Fitting an antibody Fv to a bacterial cupin domain

The surface covered by this antibody lay across several strands and neighboring loops of a bacterial cupin domain. It mixed arginines and acidic residues with prolines and a leucine. All structures and changes in binding described here were computational predictions, and none was observed in an experiment.

The target sequence was: MTVVRHADRRRTETPNAVMTTLASPTLGGSGHALWQVRMDPGAAGPEHRMTGEQLWTVVDGAATVEIEGDGPSELGPGDTVVLPAGRLRRIVADERAGLSALVTGPGDARAELSDGTDRGTPGWIA

The starting Fv was: VH: QVQLVQSGAEVKKPGASVKVSCKAFGYTFTDKHIHWVRQAPGQGLEWVGKINPETGFTNYAQKFQGRVTMTRDTSISTAYMELSRLRSDDTAVYYCARKEDIGDGLAIWGQGTMVTVSS VL: DIQMTQSPSSVSASVGDRVTIACRASESIDKHLNWYQQRPGKAPQLLIYAASKLESGVPSRFSGSGSGTDFTLTINSLQPEDFATYYCQQNFEYPLTFGGGTKLEIK

Computed backbone of the complex, before any changes:
């Protein structure tokens, strides 16, 4: 059994989001990654795909999920979206409330941008 | 009126430190990140770093890591950039700028603070 | 770090001309590309964000395009106030990085 204490969480900031890793391969030795995402009002993530499935649960605020092959979906607090591996997606935070979410997926998942650029495993997942 | 007002010009000797202030007006200071960008005379723009004034969390360009410290005082809506162990190639105008949530750019800029480092 | 390469480094043009400035990222930055105008002695001003969206108050003669690694700023029908230096800047990952600038001079 491994406990990852609140004080030991790993923070990663990008221009478009704040990620707080709660558990991952390098934080607690888990094959699953678990992290919090916060996006300021109106922030938009990149269009990308992941090599693993992700679950996103909205904790506060709202978001629009844009995913290849489906129309956009709006999410509010308590909603969970299942993002299949290999599909291009973009997360857009609500223009007024922003987004706070809890996210999980495989700890070895890799990100690929829309032009095919391999960005490897994001630092908040690894 | 949204604006950022910076402290006045500084003249320093090599090895000294400088602390530039950036006071925010017309918005909730903790809502937006403050970035610092410098420009040496006749040169282009160079990002120094940013601070999230809500949390105090910072990101610095690697070339300044270990010499720059960015802080804020939320009670007076002011961000600070301190650069230590100054050398002549630190001579530049230092700008603070506010990042917009919508728009993703640095839309509001301070007037700039000239920092001159000379022996 | 993502390097931003602007070309040309300078351009000479006349009032009324159309000018195009290129910016290339060393890695894909999706649409996270901003353009700034800097007049001599002034702070930079945001012109274009998200590759193609005009900042409030920017004249419609300015336009931006591109995605991924290759981006352009176009100025249609140059005005006297457009003679300035233009910078691109990626906002995809830290550290934020600027292009080297393009100085637009009167012919």
């Amino acid at each position: 059994m491994t406990v990852v204490r609140h004080a030991d969480r790993r923070r990663t900031e990008t221009p478009n989001a704040v990620m707080t890793t709660l558990a991952s391969p390098t934080l607690g030795g888990s094959g699953h990654a678990l992290w919090q995402v916060r996006m300021d009002p109106g922030a938009a993530g990149p269009e990308h795909r992941m090599t693993g499935e992700q679950l996103w649960t909205v904790v506060d605020g709202a978001a629009t999920v844009e995913i290849e092959g489906d129309g956009p979906s709006e999410l509010g607090p308590g909603d969970t979206v299942v993002l299949p591996a290999g599909r291009l997606r973009r997360i857009v935070a609500d223009e007024r409330a922003g987004l706070s979410a809890l996210v999980t997926g495989p700890g070895d998942a890799r990100a690929e941008l829309s032009d095919g650029t391999d960005r490897g495993t994001p630092g908040w997942i690894a | 009126q949204v604006q950022l007002v910076q402290s006045g010009a500084e003249v320093k000797k090599p090895g000294a430190s400088v602390k530039v202030s950036c006071k925010a007006f017309g918005y909730t200071f903790t809502d937006k990140h403050i970035h610092w960008v410098r420009q040496a005379p006749g040169q282009g723009l160079e990002w120094v770093g940013k601070i999230n004034p809500e949390t105090g969390f910072t990101n610095y360009a690697q070339k300044f890591q270990g010499r720059v410290t960015m802080t804020r005082d939320t009670s007076i809506s002011t961000a600070y950039m301190e650069l230590s162990r100054l050398r002549s190639d630190d001579t530049a105008v230092y700008y603070c700028a506010r990042k917009e949530d919508i728009g993703d750019g640095l839309a509001i800029w301070g007037q700039g603070t000239m920092v001159t480092v000379s022996s | 770090d993502i390097q931003m390469t602007q070309s040309p480094s300078s351009v000479s043009a006349s009032v009324g001309d159309r000018v195009t400035i290129a910016c290339r990222a060393s890695e894909s930055i999706d649409k996270h590309l901003n353009w700034y105008q800097q007049r001599p002695g002034k702070a930079p001003q945001l012109l274009i964000y998200a590759a193609s969206k005009l900042e409030s108050g920017v004249p419609s003669r300015f336009s931006g395009s591109g995605s991924g690694t290759d981006f352009t700023l176009t100025i249609n029908s140059l005005q006297p106030e457009d003679f300035a230096t233009y910078y691109c800047q990626q906002n995809f990952e830290y550290p934020l990085t600027f292009g080297g600038g393009t100085k637009l001079e009167i012919k």

Numbering ran sequentially along each chain. Antibody residues are labeled heavy or light, and all others belong to the target. Each mutant was made from, and compared with, the best design so far, called the incumbent.

The first mutant carried light Y94N, in CDR-L3. The starting Fv could not be placed reliably on the target, so the tyrosine's contacts were unknown. The mutation seemed to hurt predicted binding, and the tyrosine stayed. The mutant's placement was also uncertain, leaving no structural explanation.

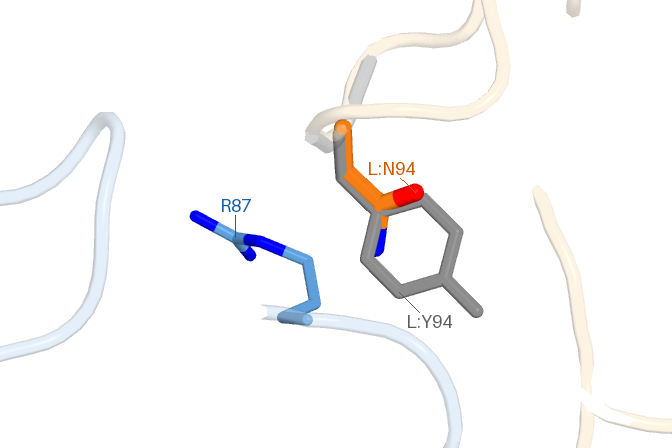
Light Y94N is shown near target R87, with the old binder laid onto the new pose, the old side chain gray, the new one orange and target residues blue. Here and below, any dashes link polar atoms that lie close in one sampled model; the text counts only contacts that most of the models share.

Light K31I replaced a CDR-L1 lysine whose contacts were likewise unknown. Here the mutation greatly raised predicted binding, and the mutant became the incumbent. The Fv now had a defined position, with light I31 resting against R90. Isoleucine can pack along an arginine's hydrocarbon stem, whereas the lysine's positive charge may have been repelled.

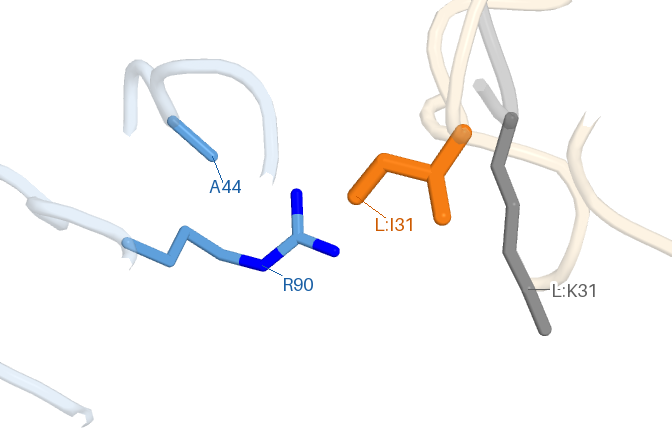
Light K31I is shown with target A44 and R90.

The next mutant combined heavy I102D with light D30I/I31V. Heavy I102, in CDR-H3, had grazed P41, G42 and E95. Light D30 had packed on P46, hydrogen-bonded to the E47 backbone and formed a salt bridge with R90, the partner of light I31. The computed verdict was strongly unfavorable. No reliable complex remained; losing the aspartate's contacts was a plausible cause, but the three effects could not be separated.

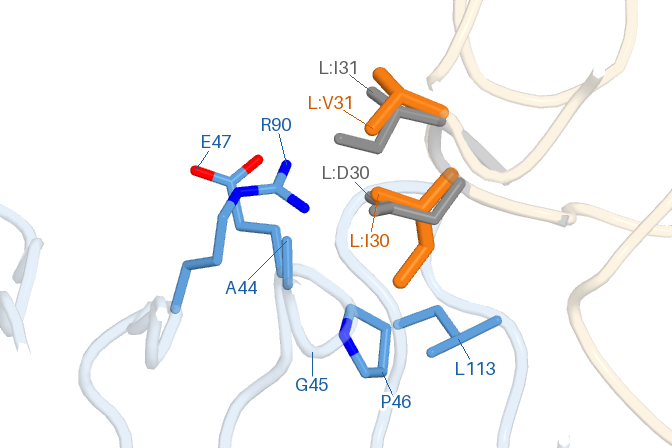
Light D30I/I31V is laid onto the earlier pose, with target A44 to E47, R90 and L113.

Light E27Q/S28N/I31W altered three CDR-L1 residues. Light E27 had paired with R119, light S28 had brushed L113, D115 and T117, and light I31 had leaned on R90. This mutant was predicted to perform far worse than the incumbent. It had no dependable placement, perhaps because a salt bridge was removed, because tryptophan crowded R90, or both.

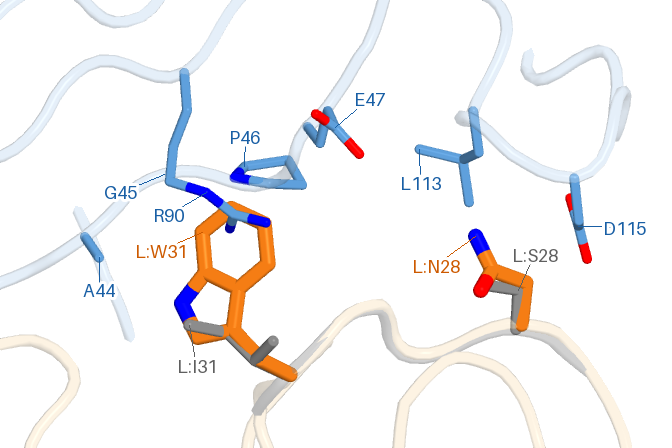
Light S28N/I31W is laid onto the earlier pose, with target A44 to E47, R90, L113 and D115.

Heavy T55D changed a CDR-H2 threonine that only just reached R11. The mutant was expected to gain a great deal of affinity and became the incumbent, retaining light K31I. The aspartate formed a salt bridge with R11. Turning a marginal contact into a charge pair probably outweighed the packing that light H32 lost against N16.

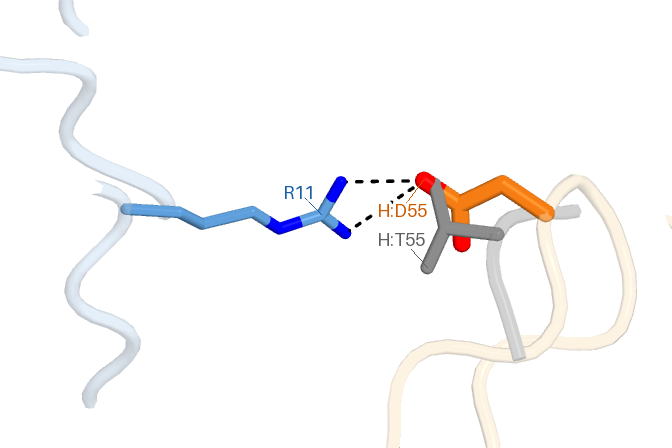
Heavy T55D is shown with target R11.

Heavy E100G removed a CDR-H3 side chain with no lasting target contact. The modeled mutant bound about as strongly as the incumbent and was not kept. Glycine made no steady contact either, which probably explained the tolerance. Nearby adjustments, including a new backbone hydrogen bond between heavy G103 and P41, brought no net benefit.

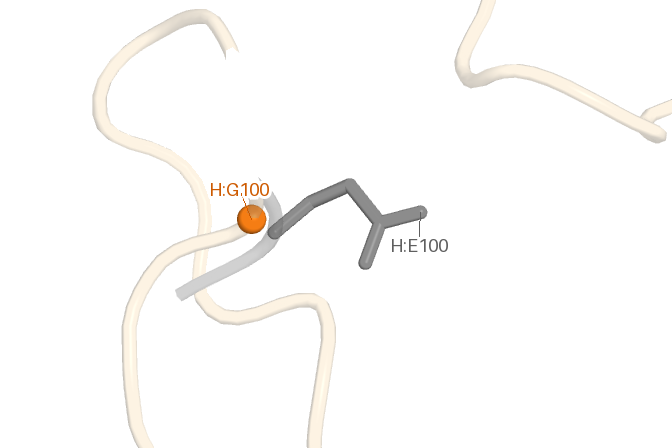
Heavy E100G is shown with no target residue close enough to draw.

Light D30S replaced the aspartate that contacted P46, the E47 backbone and R90. The mutation appeared to hurt predicted binding severely. Serine still packed on P46, but the hydrogen bond and salt bridge disappeared, as did the packing of light I31 on R90. The carboxylate may therefore have both attracted the arginine and held it against the isoleucine.

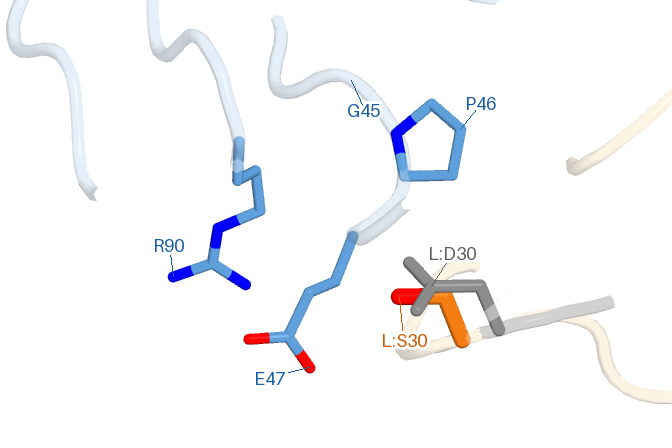
Light D30S is shown with target G45, P46, E47 and R90.

Light D30I put a branched hydrocarbon in place of that same partner of P46, E47 and R90. Here the mutation sharply lowered predicted binding. The complex could no longer be modeled with confidence, plausibly because isoleucine offered neither charge nor a hydrogen-bonding side chain. This mutation alone might have sufficed to spoil the earlier triple mutant that contained it.

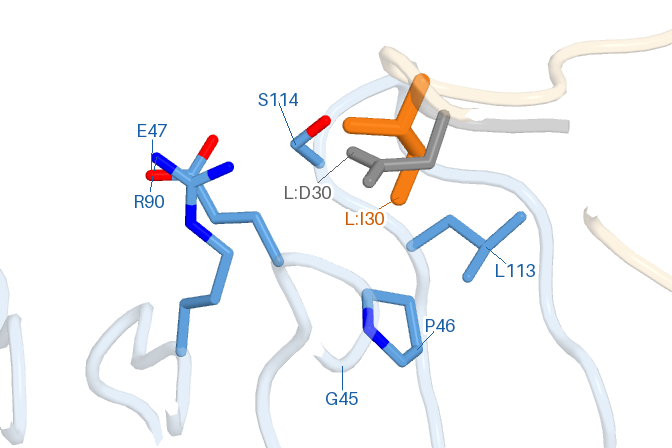
Light D30I is shown with target G45 to E47, R90, L113 and S114.

Light S28N/D30V/H32L changed the aspartate along with two neighbors. Light S28 had skimmed L113, D115 and T117, while light H32 had packed on P46 and hydrogen-bonded to N16 and the A44 backbone. The predicted effect was very unfavorable. Light N28 packed on L113 and D115, but light V30 kept only P46, and light L32 scarcely met N16. Light I31 also lost R90, and heavy E54 lost a salt bridge with R38. The added packing apparently could not repay the missing polar contacts, although no mutation's share was isolated.

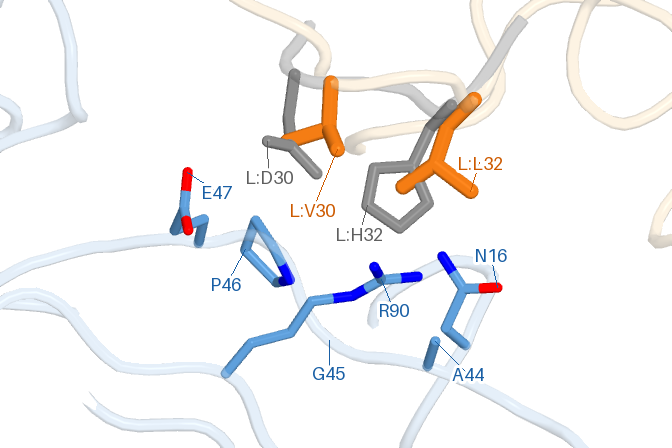
Light D30V/H32L is shown with target N16, A44 to E47 and R90.

Light F92L replaced a CDR-L3 ring that lay against P46 and L113. The mutant was predicted to perform worse than the incumbent. Leucine retained only P46, suggesting that it was too small to span both residues. The salt bridges from heavy E54 to R38 and from heavy K99 to D40 also vanished, which may have contributed.

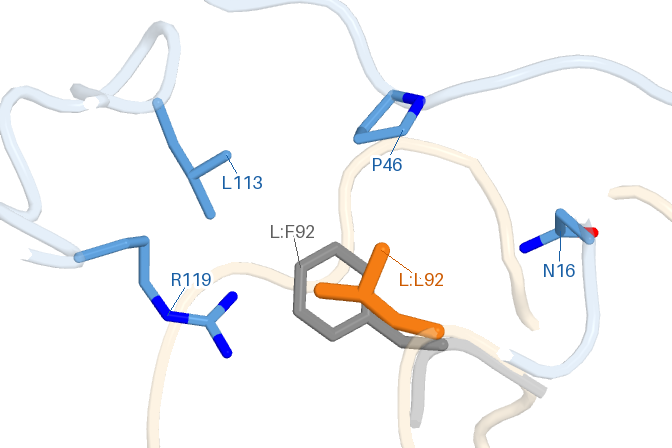
Light F92L is shown with target N16, P46, L113 and R119.

Heavy D55Y was then combined with light D30T/F92W. The two aspartates had paired with R11 and R90, respectively, and the phenylalanine had covered P46 and L113. The mutant was expected to lose much of its affinity. No trustworthy pose emerged. Removing both charge pairs was a likely cause, so the tryptophan could not be judged on its own.

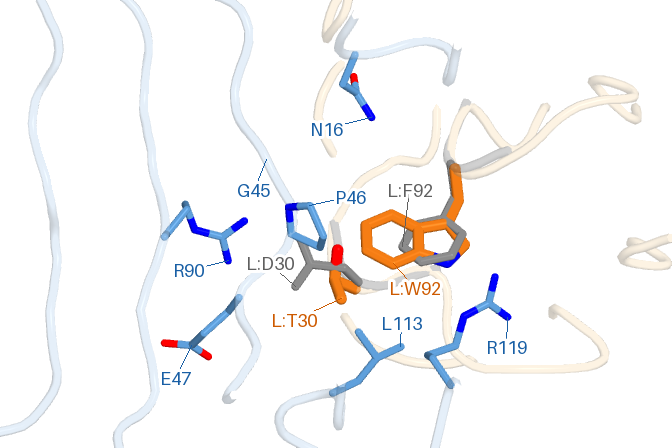
Light D30T/F92W is laid onto the earlier pose, with target N16, G45 to E47, R90, L113 and R119.

Heavy D101E lengthened a CDR-H3 side chain that lightly touched P41. The modeled mutant bound roughly as tightly as the incumbent, which stayed. Glutamate made the same faint contact, so its extra reach apparently found nothing useful.

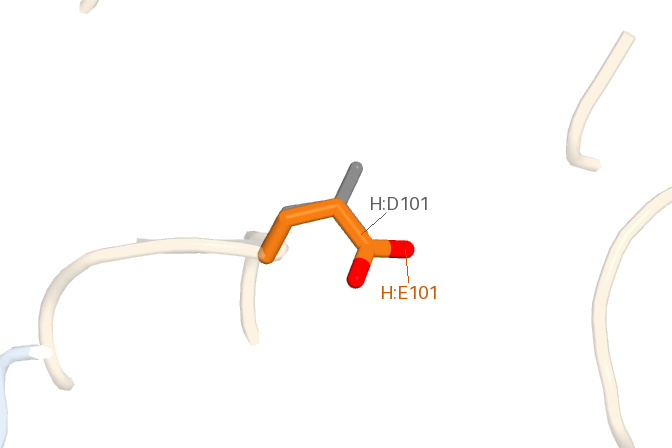
Heavy D101E is shown with no target residue close enough to draw.

Light D30L returned to the aspartate beside P46, E47 and R90. The mutation seemed to damage predicted binding badly. Leucine packed on P46 and L113, and light S28 gained a hydrogen bond to D115. However, the aspartate's polar contacts were gone, light I31 lost R90, and heavy K99 lost D40. Extra hydrophobic contact seemed a poor substitute for the carboxylate.

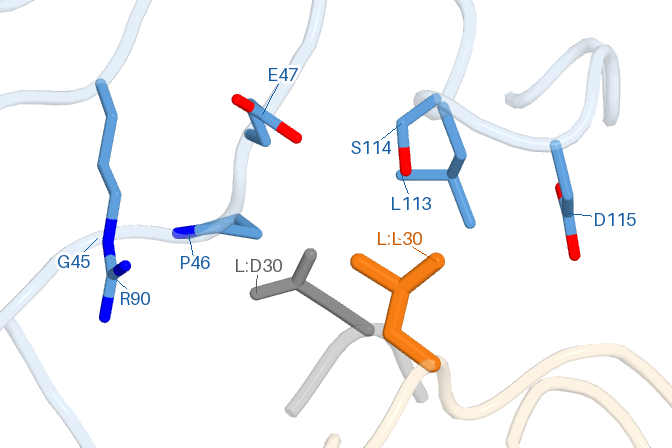
Light D30L is shown with target G45 to E47, R90 and L113 to D115.

Heavy H33N/N52D was combined with light S28G. All three old residues had made only glancing contacts: heavy H33, in CDR-H1, with E13; heavy N52, in CDR-H2, with R11 and E13; and light S28 with L113, D115 and T117. The computed verdict was favorable, and all three mutations entered the incumbent. Heavy D52 formed salt bridges with R11 and R38, while heavy N33 had no steady contact and light G28 remained peripheral. The new bridges were the likeliest source of the gain, though heavy N52D was not tried alone. In exchange, heavy E54 lost its bridge to R38, and heavy K50 came near the like charge of R11.

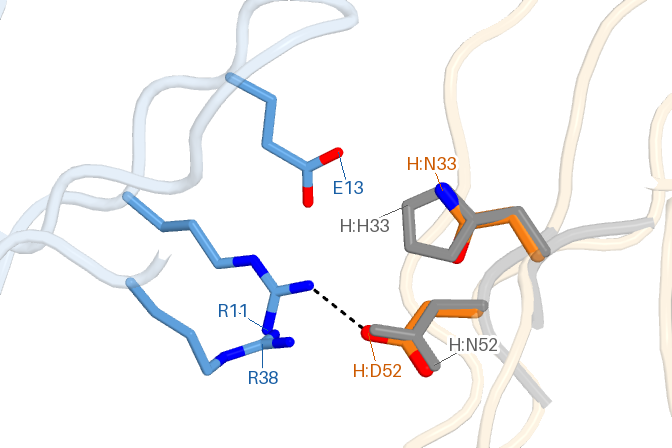
Heavy H33N/N52D is shown with target R11, E13 and R38.

Heavy F57N was combined with light G28R/Y94R. Heavy F57, in CDR-H2, had packed on R11 and E13, light G28 had brushed L113, D115 and T117, and light Y94 had lain across E13, T14 and P15. Here the mutations greatly lowered predicted binding. The Fv lost its defined position, possibly because two aromatic surfaces were removed while positive charge was added near an arginine-rich site.

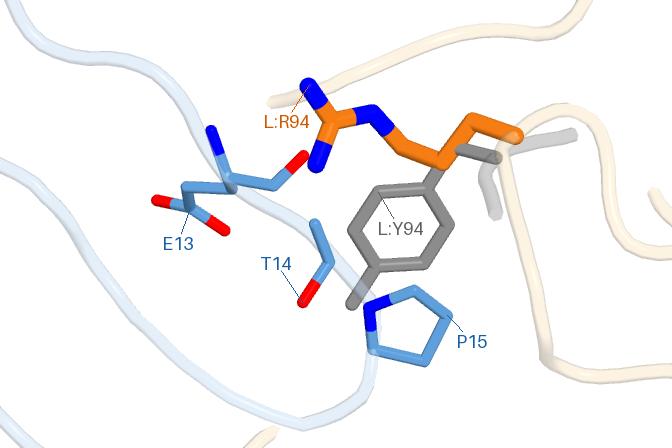
Light Y94R is laid onto the earlier pose, with target E13, T14 and P15.

The best design overall carried heavy H33N/N52D/T55D and light S28G/K31I. It had a confidently modeled interface and was predicted to bind far better than the start.

Its sequence was: VH: QVQLVQSGAEVKKPGASVKVSCKAFGYTFTDKNIHWVRQAPGQGLEWVGKIDPEDGFTNYAQKFQGRVTMTRDTSISTAYMELSRLRSDDTAVYYCARKEDIGDGLAIWGQGTMVTVSS VL: DIQMTQSPSSVSASVGDRVTIACRASEGIDIHLNWYQQRPGKAPQLLIYAASKLESGVPSRFSGSGSGTDFTLTINSLQPEDFATYYCQQNFEYPLTFGGGTKLEIK

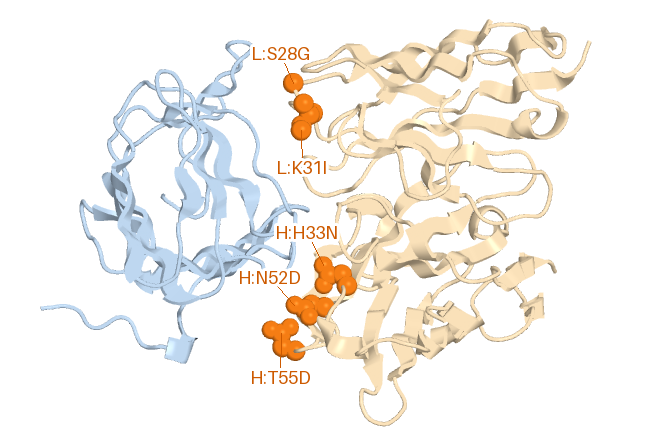
The whole final complex is shown with the target pale blue, the binder pale orange and the side chains that differ from the start as orange spheres.

The predictions favored acidic side chains facing the target's arginines. The clearest cases were aspartate at light 30, opposite R90, and at heavy 55, opposite R11. Heavy D52, between R11 and R38, and light E27 and E93, beside R119, fitted the same pattern without being tested singly. Conversely, heavy K50 and K99 paired with the target's E13 and D40.

Around these charges, the predictions favored close packing: isoleucine over lysine at light 31, phenylalanine over leucine at light 92, and tyrosine over asparagine at light 94. In the final model, heavy F57 added aromatic contact and light H32 supplied hydrogen bonds, while heavy 100 and 101 had tolerated the changes tried. The changes to avoid were shrinking the contacting rings, placing positive charge beside R90 and, most consistently, exchanging light D30 for an uncharged residue.